# Reshaping a minibinder for a glycine zipper protein

The target is a glycine zipper family protein from Thalassococcus sp. S3: MLSKLILLAACTEEVDRELVFDGPPGPNAAYDTAYCRGTARTYGVDQLREARQSGALIGGLIGALDADDGDRLDGAIGGAVLGSWAAEQGEFYEIDRARRDILIRCMQGRGHRVIG

The starting binder has 93 residues: SKMDVIVDFAKEVAKKKKKIKKAVKNAKTKEEKLAIIAKAQNNAVPDIVAIAKKVMKKHGDKSPYLYRKLVNAGVAMLSHLLLRLEKKVKDAN

In silico complex, binder last:
């Protein structure tokens, strides 16, 4: 389905979405938001790297085994690229939500009244 | 081993892809070809999940991380084939 729903979902990571404060933001909110986003982004980096590597292996094998004789290398390369991308995308959804939670908890720990 | 699981999974997914390609090639009408593709699209996720579970059970592997990686890669590879086949059938004639 080619739709605005696909475009909108692709545009905003949860860690980048605007925070919801209970009342006016405090004077350090902008600085602390940038700091806490940076901290949140460190979460899951190794998991995403492992997903890319595993996905490349799995996709490369599928691509090679599906390919006609003489095209096995091209099949393996294309499959590795697609498999790497797909495995990373599959992990990213959960990591992105966890990063949002880390952002919120980081802001709360720094004294901000963040509710969402 | 983890590698044995991955190899068996890849073989089963490749076999499934080849079977779908053959079924689409052998169908006599554009409408029959599109129906086969649509059925495969509807079944793609559960079929890949079934393959992953079967292969992991065969090797005694219970890792949820390996399971997710197999399913994500397998669904992507199968979905990509089905989109390409659909385009090819629709662009024919």
């Amino acid at each position: 389905m080619l739709s605005k729903l696909i475009l909108l979902a692709a545009c905003t990571e949860e860690v980048d979405r605007e925070l919801v404060f209970d009342g006016p933001p405090g004077p350090n909110a902008a600085y602390d938001t940038a700091y806490c986003r940076g901290t949140a982004r460190t979460y899951g980096v190794d998991q995403l790297r492992e997903a890319r590597q595993s996905g490349a292996l799995i996709g490369g094998l599928i691509g090679a085994l599906d390919a006609d004789d003489g095209d096995r290398l091209d099949g393996a390369i294309g499959g590795a690229v697609l498999g790497s991308w797909a495995a990373e995308q599959g992990e990213f959804y959960e990591i992105d939500r966890a990063r949002r939670d880390i952002l919120i908890r980081c802001m709360q720990g720094r004294g901000h009244r963040v509710i969402g | 081993s983890k590698m044995d699981v991955i190899v068996d999974f890849a073989k089963e997914v490749a076999k499934k892809k080849k079977k779908i390609k053959k079924a689409v090639k052998n169908a006599k009408t554009k409408e029959e070809k599109l129906a086969i593709i649509a059925k495969a699209q509807n079944n793609a996720v559960p079929d890949i999940v079934a393959i992953a579970k079967k292969v992991m059970k065969k090797h005694g592997d219970k890792s949820p991380y390996l399971y997710r990686k197999l399913v994500n890669a397998g669904v992507a590879m199968l979905s990509h084939l089905l989109l390409r086949l659909e385009k090819k059938v629709k662009d024919a004639n």

The site is largely helical. Target residues L57, I58, L61, I62, L65 and L82 form a hydrophobic surface interspersed with glycines and accompanied by acidic E50, D66 and E91. The binder meets it with helices 1 and 3.

All structures and binding effects here are computed, and none has been checked by experiment. Each variant adds substitutions to the current lead, the best binder so far.

## A10S and K17D

Binder A10 rests against target L61 and I62, while K17, also on helix 1, forms a salt bridge with target D66. What happens with serine and aspartate in their places?

Predicted affinity rises, and this variant becomes the current lead. Binder S10 keeps only target L61, and binder D17 sits near the like charge of target D66. Neither explains the gain, but new contacts elsewhere may: binder K2 hydrogen-bonds to target S54, and binder L81 meets target D66.

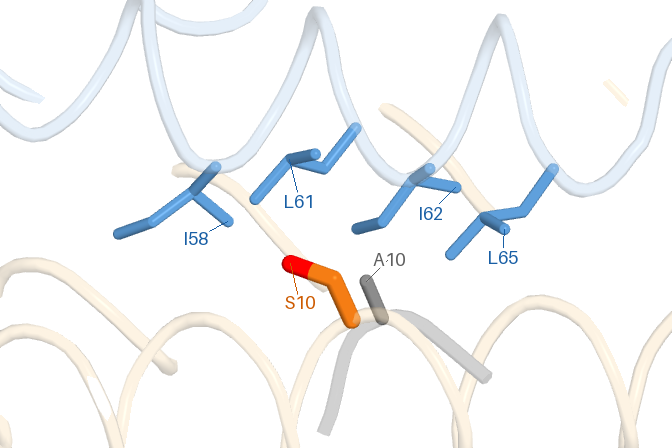
A10S is shown with the old side chain gray, the new one orange, and target I58, L61, I62 and L65 blue. Each close-up shows one of several predicted models, with close polar atoms joined by dashes; the text counts only contacts that most of the models share.

## A14L, D17N and R68Q

Binder A14 touches target L65 and D66, binder D17 adjoins that same aspartate, and binder R68 pairs with target E91. How do a leucine and two neutral amides fare?

Computed binding drops sharply, with no reliable placement of the binder. Crowding at position 14 or loss of the salt bridge could be responsible.

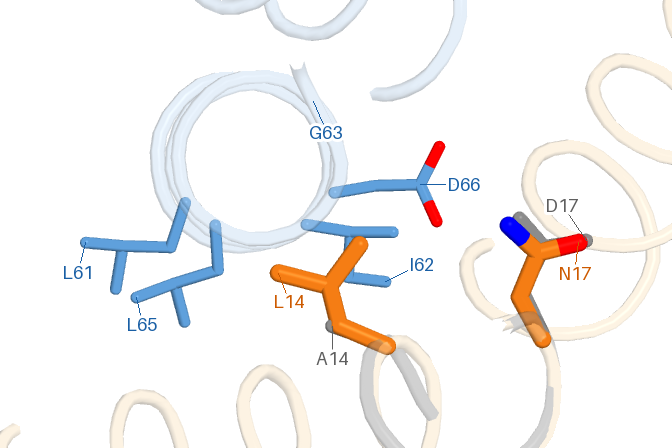
A14L and D17N are overlaid on the lead's pose beside target L61, I62, G63, L65 and D66.

## K11E, E12T and L70F

Binder K11 lies against target L65, binder E12 has no lasting target contact, and binder L70 meets target I58. What follows from reversing one charge, removing another and adding a ring?

The modelled interaction gets stronger, and all three substitutions carry forward. Binder E11 and F70 keep the same partners and T12 still has none, while binder K2 loses its hydrogen bond to target S54 and binder I6 leaves target I58. Phenylalanine may cover that isoleucine better, though its contribution is not isolated.

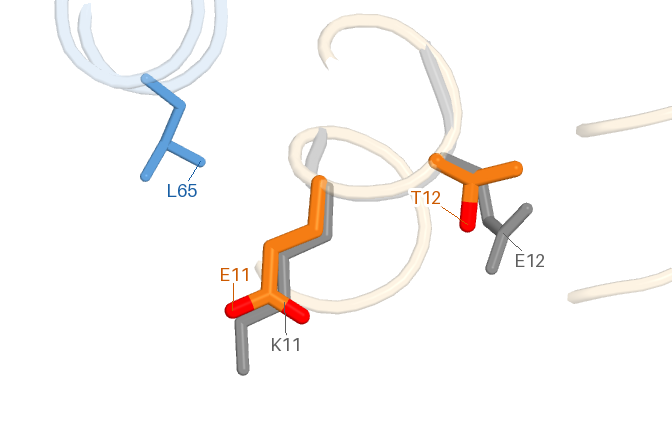
K11E and E12T appear with target L65.

## V13T and L81R

Binder V13 contacts target I62, and binder L81 lies beside target D66. Do a polar threonine and a positive arginine suit these neighbors?

By the model, this variant is less likely to bind. Binder R81 gains a salt bridge with target D66, and binder T13 still touches target I62. Putting a hydroxyl against a hydrophobic side chain may cost more than the charge pair returns.

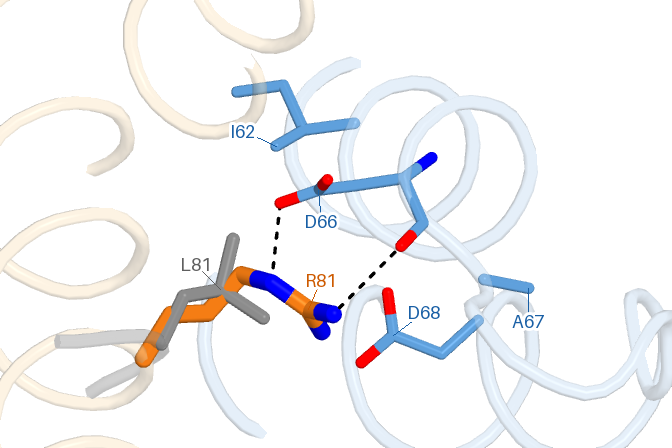
L81R is drawn with target I62, D66, A67 and D68.

## F9M and A14E

On helix 1, binder F9 covers target I58, and binder A14 sits against target L65 and D66. What if they become flexible methionine and acidic glutamate?

Predicted affinity falls steeply, and the model finds no convincing complex. Glutamate plausibly brings both bulk and repulsion near target D66, although losing the aromatic ring may also matter.

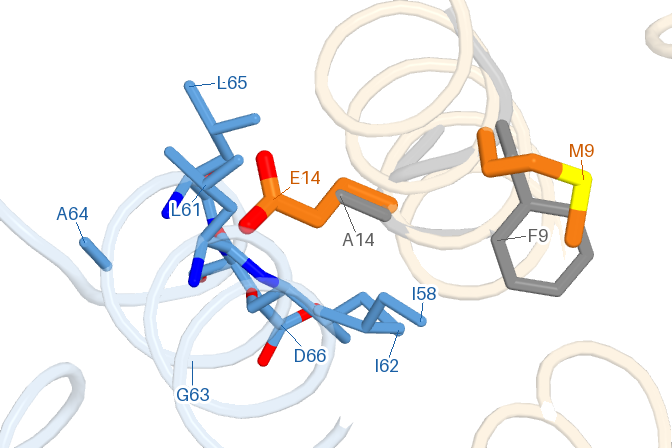
A14E and F9M are overlaid on the lead's pose with target I58, L61, I62, G63, A64, L65 and D66.

## E11S and R68K

Binder E11 touches target L65, and binder R68 makes its salt bridge to target E91. How does the design respond to a small serine and a different positive residue?

The pair is predicted to be very harmful, leaving the bound arrangement uncertain. Lysine keeps the charge but lacks arginine's reach and broad hydrogen-bonding group, which may matter here. The serine could also contribute.

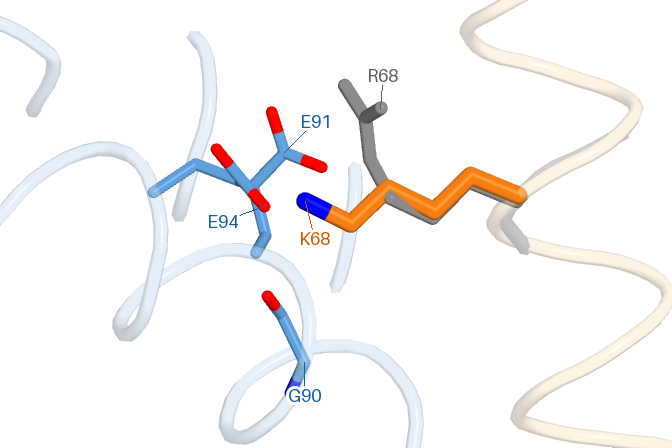
R68K is placed on the lead's pose near target G90, E91 and E94.

## S10L, K69I and F70Q

Binder S10 meets target L61, and binder F70 meets target I58. Binder K69 lies along target E50, A51 and S54, forming a salt bridge with the glutamate. What comes of making positions 10 and 69 hydrophobic and 70 polar?

The modelled interaction gets much weaker, and no dependable contacts can be read. Leucine may crowd position 10, or glutamine may cover target I58 poorly.

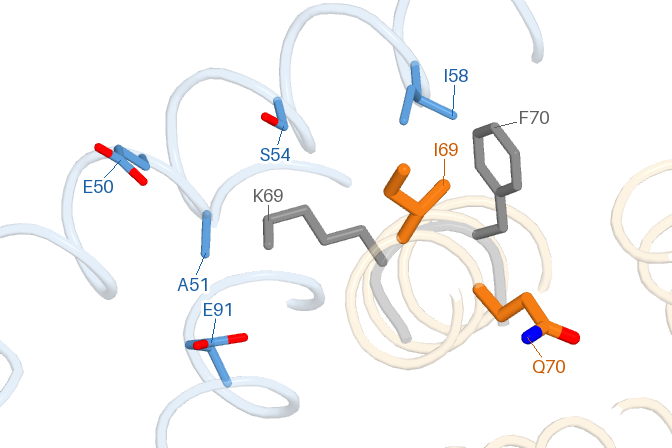
K69I and F70Q appear with target E50, A51, S54, I58 and E91.

## D17Y and R68Y

Binder D17 faces a like charge in target D66, whereas binder R68 faces an opposite one in target E91. What does tyrosine do at both positions?

Computed binding goes far down, with no trustworthy bound structure. Every replacement of binder R68 so far accompanies a large loss, suggesting that its salt bridge matters, although it never changes alone.

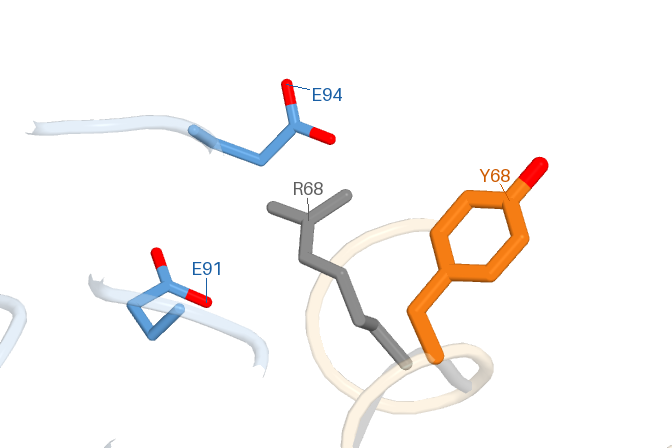
R68Y is set on the lead's pose beside target E91 and E94.

## N72I, A76V and M77I

On helix 3, binder N72 grazes target A86, A87, G90 and E91. Binder A76 touches target L82, and binder M77 lies across target G59, I62, G79 and L82. How do three branched hydrophobic residues compare?

Predicted affinity falls. Binder I72 settles against target A86 and G90, binder V76 adds target A86, and binder I77 keeps methionine's partners. However, binder K2 loses a salt bridge to target E50, and binder K69 stops packing against that residue. The branched side chains may shift how the helices sit.

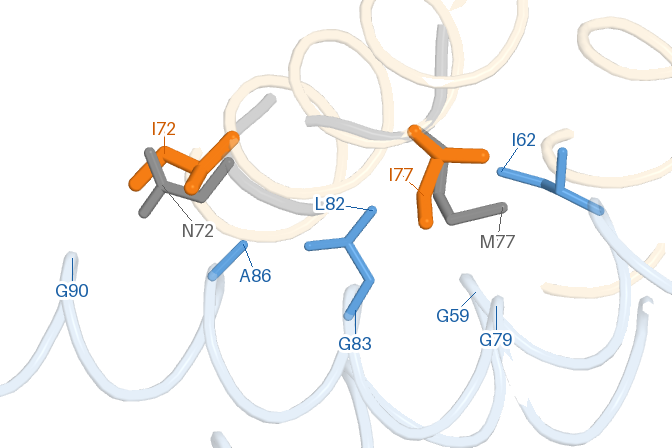
M77I and N72I are shown with target G59, I62, G79, L82, G83, A86 and G90.

## V13Y and F70D

Binder V13 and F70 contact target I62 and I58, respectively. What is the effect of a large tyrosine and a short aspartate?

The model rates binding far less likely and cannot place the binder with confidence. Burying a charge against target I58 is probably costly, and tyrosine may be too large for position 13.

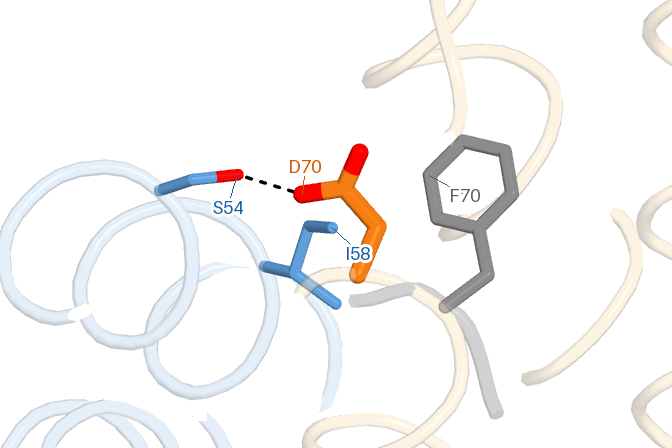
F70D is drawn beside target S54 and I58.

## E11L, A14I and D17S

Binder E11, A14 and D17 line up along target L65 and D66. What happens when both acids go and the alanine grows?

Computed binding goes down. Binder I14 and S10 both gain target I62, and binder S17 hydrogen-bonds to target D66. Yet binder L11 only brushes target L65, and binder K18 loses both its hydrogen bond to that residue's backbone and its contact with target D66. Bulk at position 14 may displace the lysine.

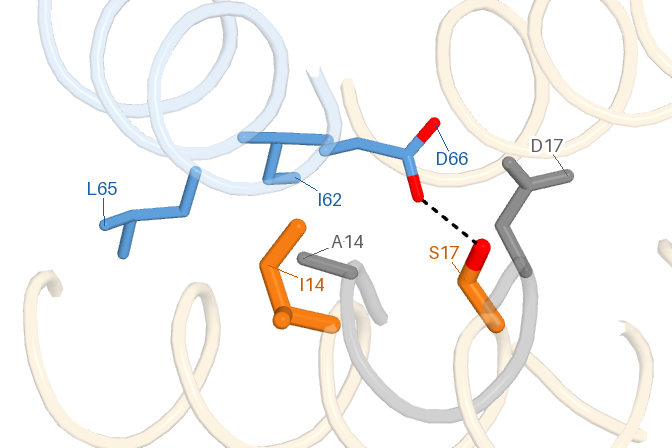
A14I and D17S appear with target I62, L65 and D66.

## V13S and L81K

Binder V13 sits on target I62, with binder L81 against target D66. Where do serine and lysine take the design?

The modelled interaction weakens. Binder S13 retains its contact and binder K81 forms a salt bridge with target D66, while binder K2 loses its bridge to target E50. As with V13T and L81R, a new charge pair seems not to repay the lost hydrophobic surface.

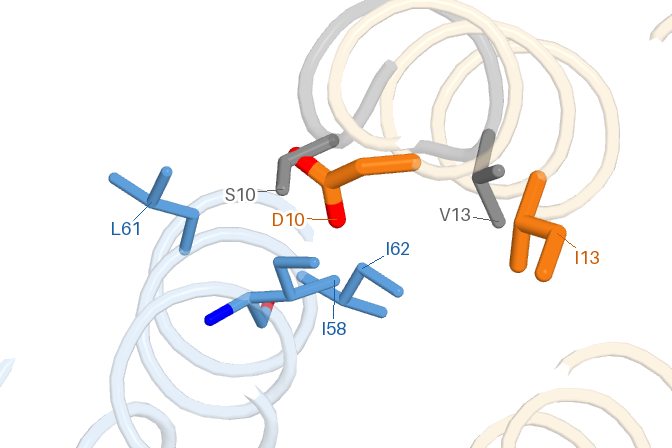
L81K is shown with target I62 and D66.

## K21R, F70Y and L81Q

Binder K21 forms a salt bridge with target D66, which binder L81 also touches, and binder F70 covers target I58. How do arginine, tyrosine and glutamine perform?

Together they are predicted to be harmful. Binder R21 and Y70 preserve their contacts, but binder Q81 hardly reaches target D66. Binder A14 and K18 also lose that aspartate, and binder M3 leaves target L57, suggesting a looser fit along helix 1.

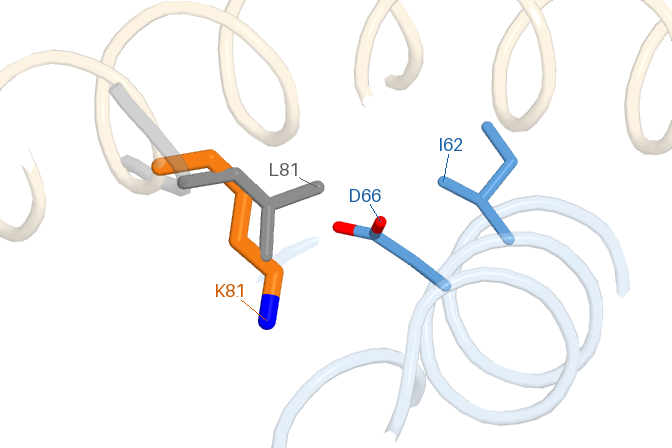
L81K is shown with target I62 and D66.



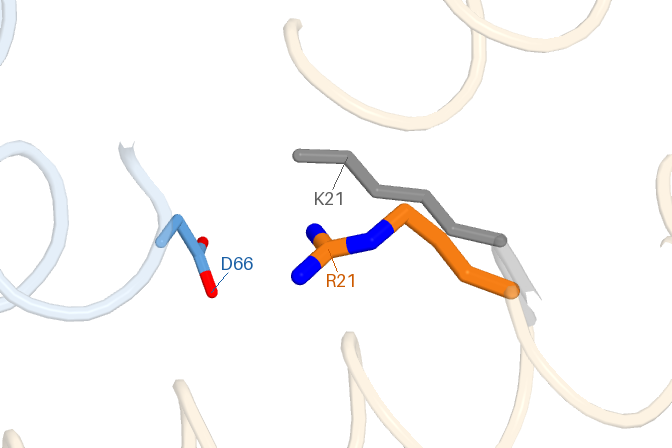
K21R is drawn with target D66.

## Y65L and K69I

Binder Y65 has no consistent target contact, while binder K69 touches target E50, A51 and S54 and pairs with the glutamate's charge. What do two aliphatic side chains do here?

Predicted affinity rises, making this variant the current lead. The binder's new L65 meets target Q47, E50 and E91. Binder I69 keeps lysine's neighbors without the salt bridge, and binder A14 loses target D66. Added packing may outweigh the missing charge pair. K69I also appears in the earlier steep loss, which now points toward S10L or F70Q.

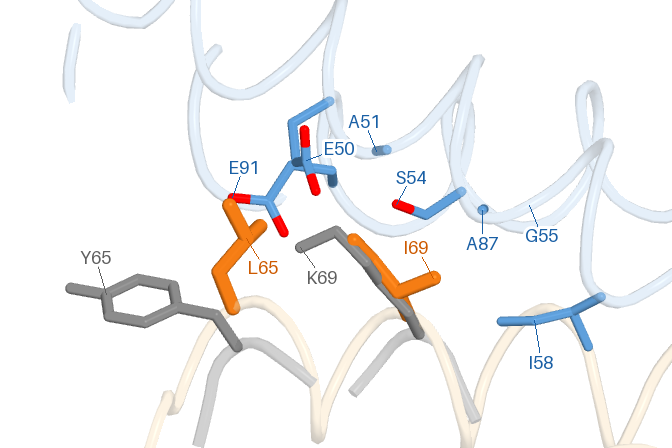
K69I and Y65L appear with target E50, A51, S54, G55, I58, A87 and E91.

## K18M and A76V

Binder K18 hydrogen-bonds to the backbone of target L65 and touches target D66, while binder A76 meets target L82. What changes with methionine and valine?

Computed binding stays about level, so the current lead remains. Binder M18 only skims lysine's partners, and binder V76 adds target A86. The effects may cancel, or both may be small.

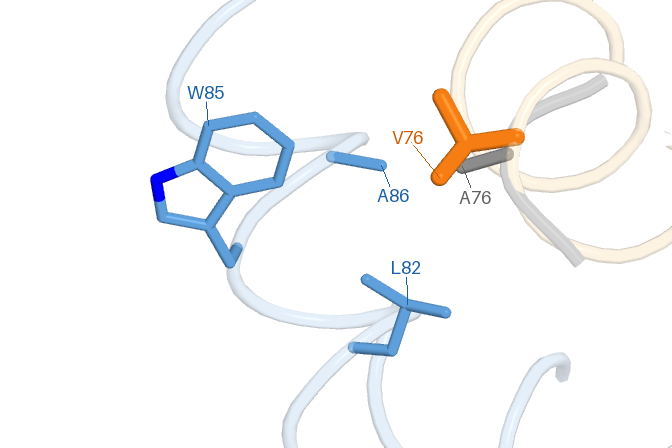
A76V is shown with target L82, W85 and A86.

## A76P and M77T

Binder A76 and M77 share target L82, and the methionine also reaches target G59, I62 and G79. How does helix 3 take proline and threonine?

The pair is predicted to be roughly harmless and is not carried forward. Binder P76 moves to target A86, and binder T77 keeps only target I62. The contacts do not explain this tolerance, especially as proline usually strains a helix.

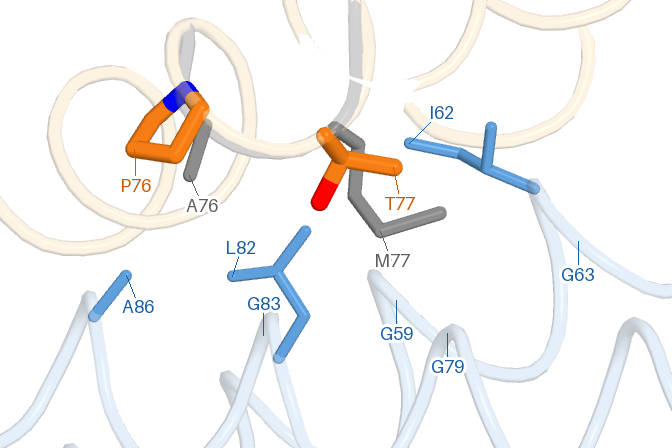
M77T and A76P are drawn with target G59, I62, G63, G79, L82, G83 and A86.

## What this target wants from a binder

The best design carries A10S, K11E, E12T, K17D, Y65L, K69I and L70F, and its predicted binding is far stronger than the starting binder's.

Its sequence is: SKMDVIVDFSETVAKKDKKIKKAVKNAKTKEEKLAIIAKAQNNAVPDIVAIAKKVMKKHGDKSPLLYRIFVNAGVAMLSHLLLRLEKKVKDAN

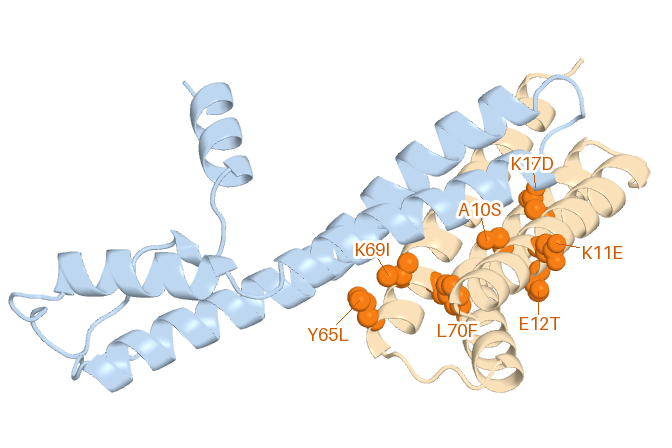
The whole final complex shows the target in pale blue, the binder in pale orange, and side chains that differ from the start as orange spheres.

The predictions favor a hydrophobic center, with binder F9, F70 and A73 on target I58 and binder V13 on target I62. They also favor aliphatic residues at binder positions 65 and 69 near target E50, and leucine at 81. Binder A76, M77 and H80 cover target L82, though positions 76 and 77 tolerate some change.

Around that center, the favored design keeps small residues at binder positions 10 and 14, binder R68 paired with target E91, and binder K21 paired with target D66. Because substitutions come in groups, each preference is an inference. With that limit, the predictions argue against enlarging binder positions 10 and 14, replacing R68, putting polar residues at 13 or 70, and trading hydrophobic packing for an extra salt bridge.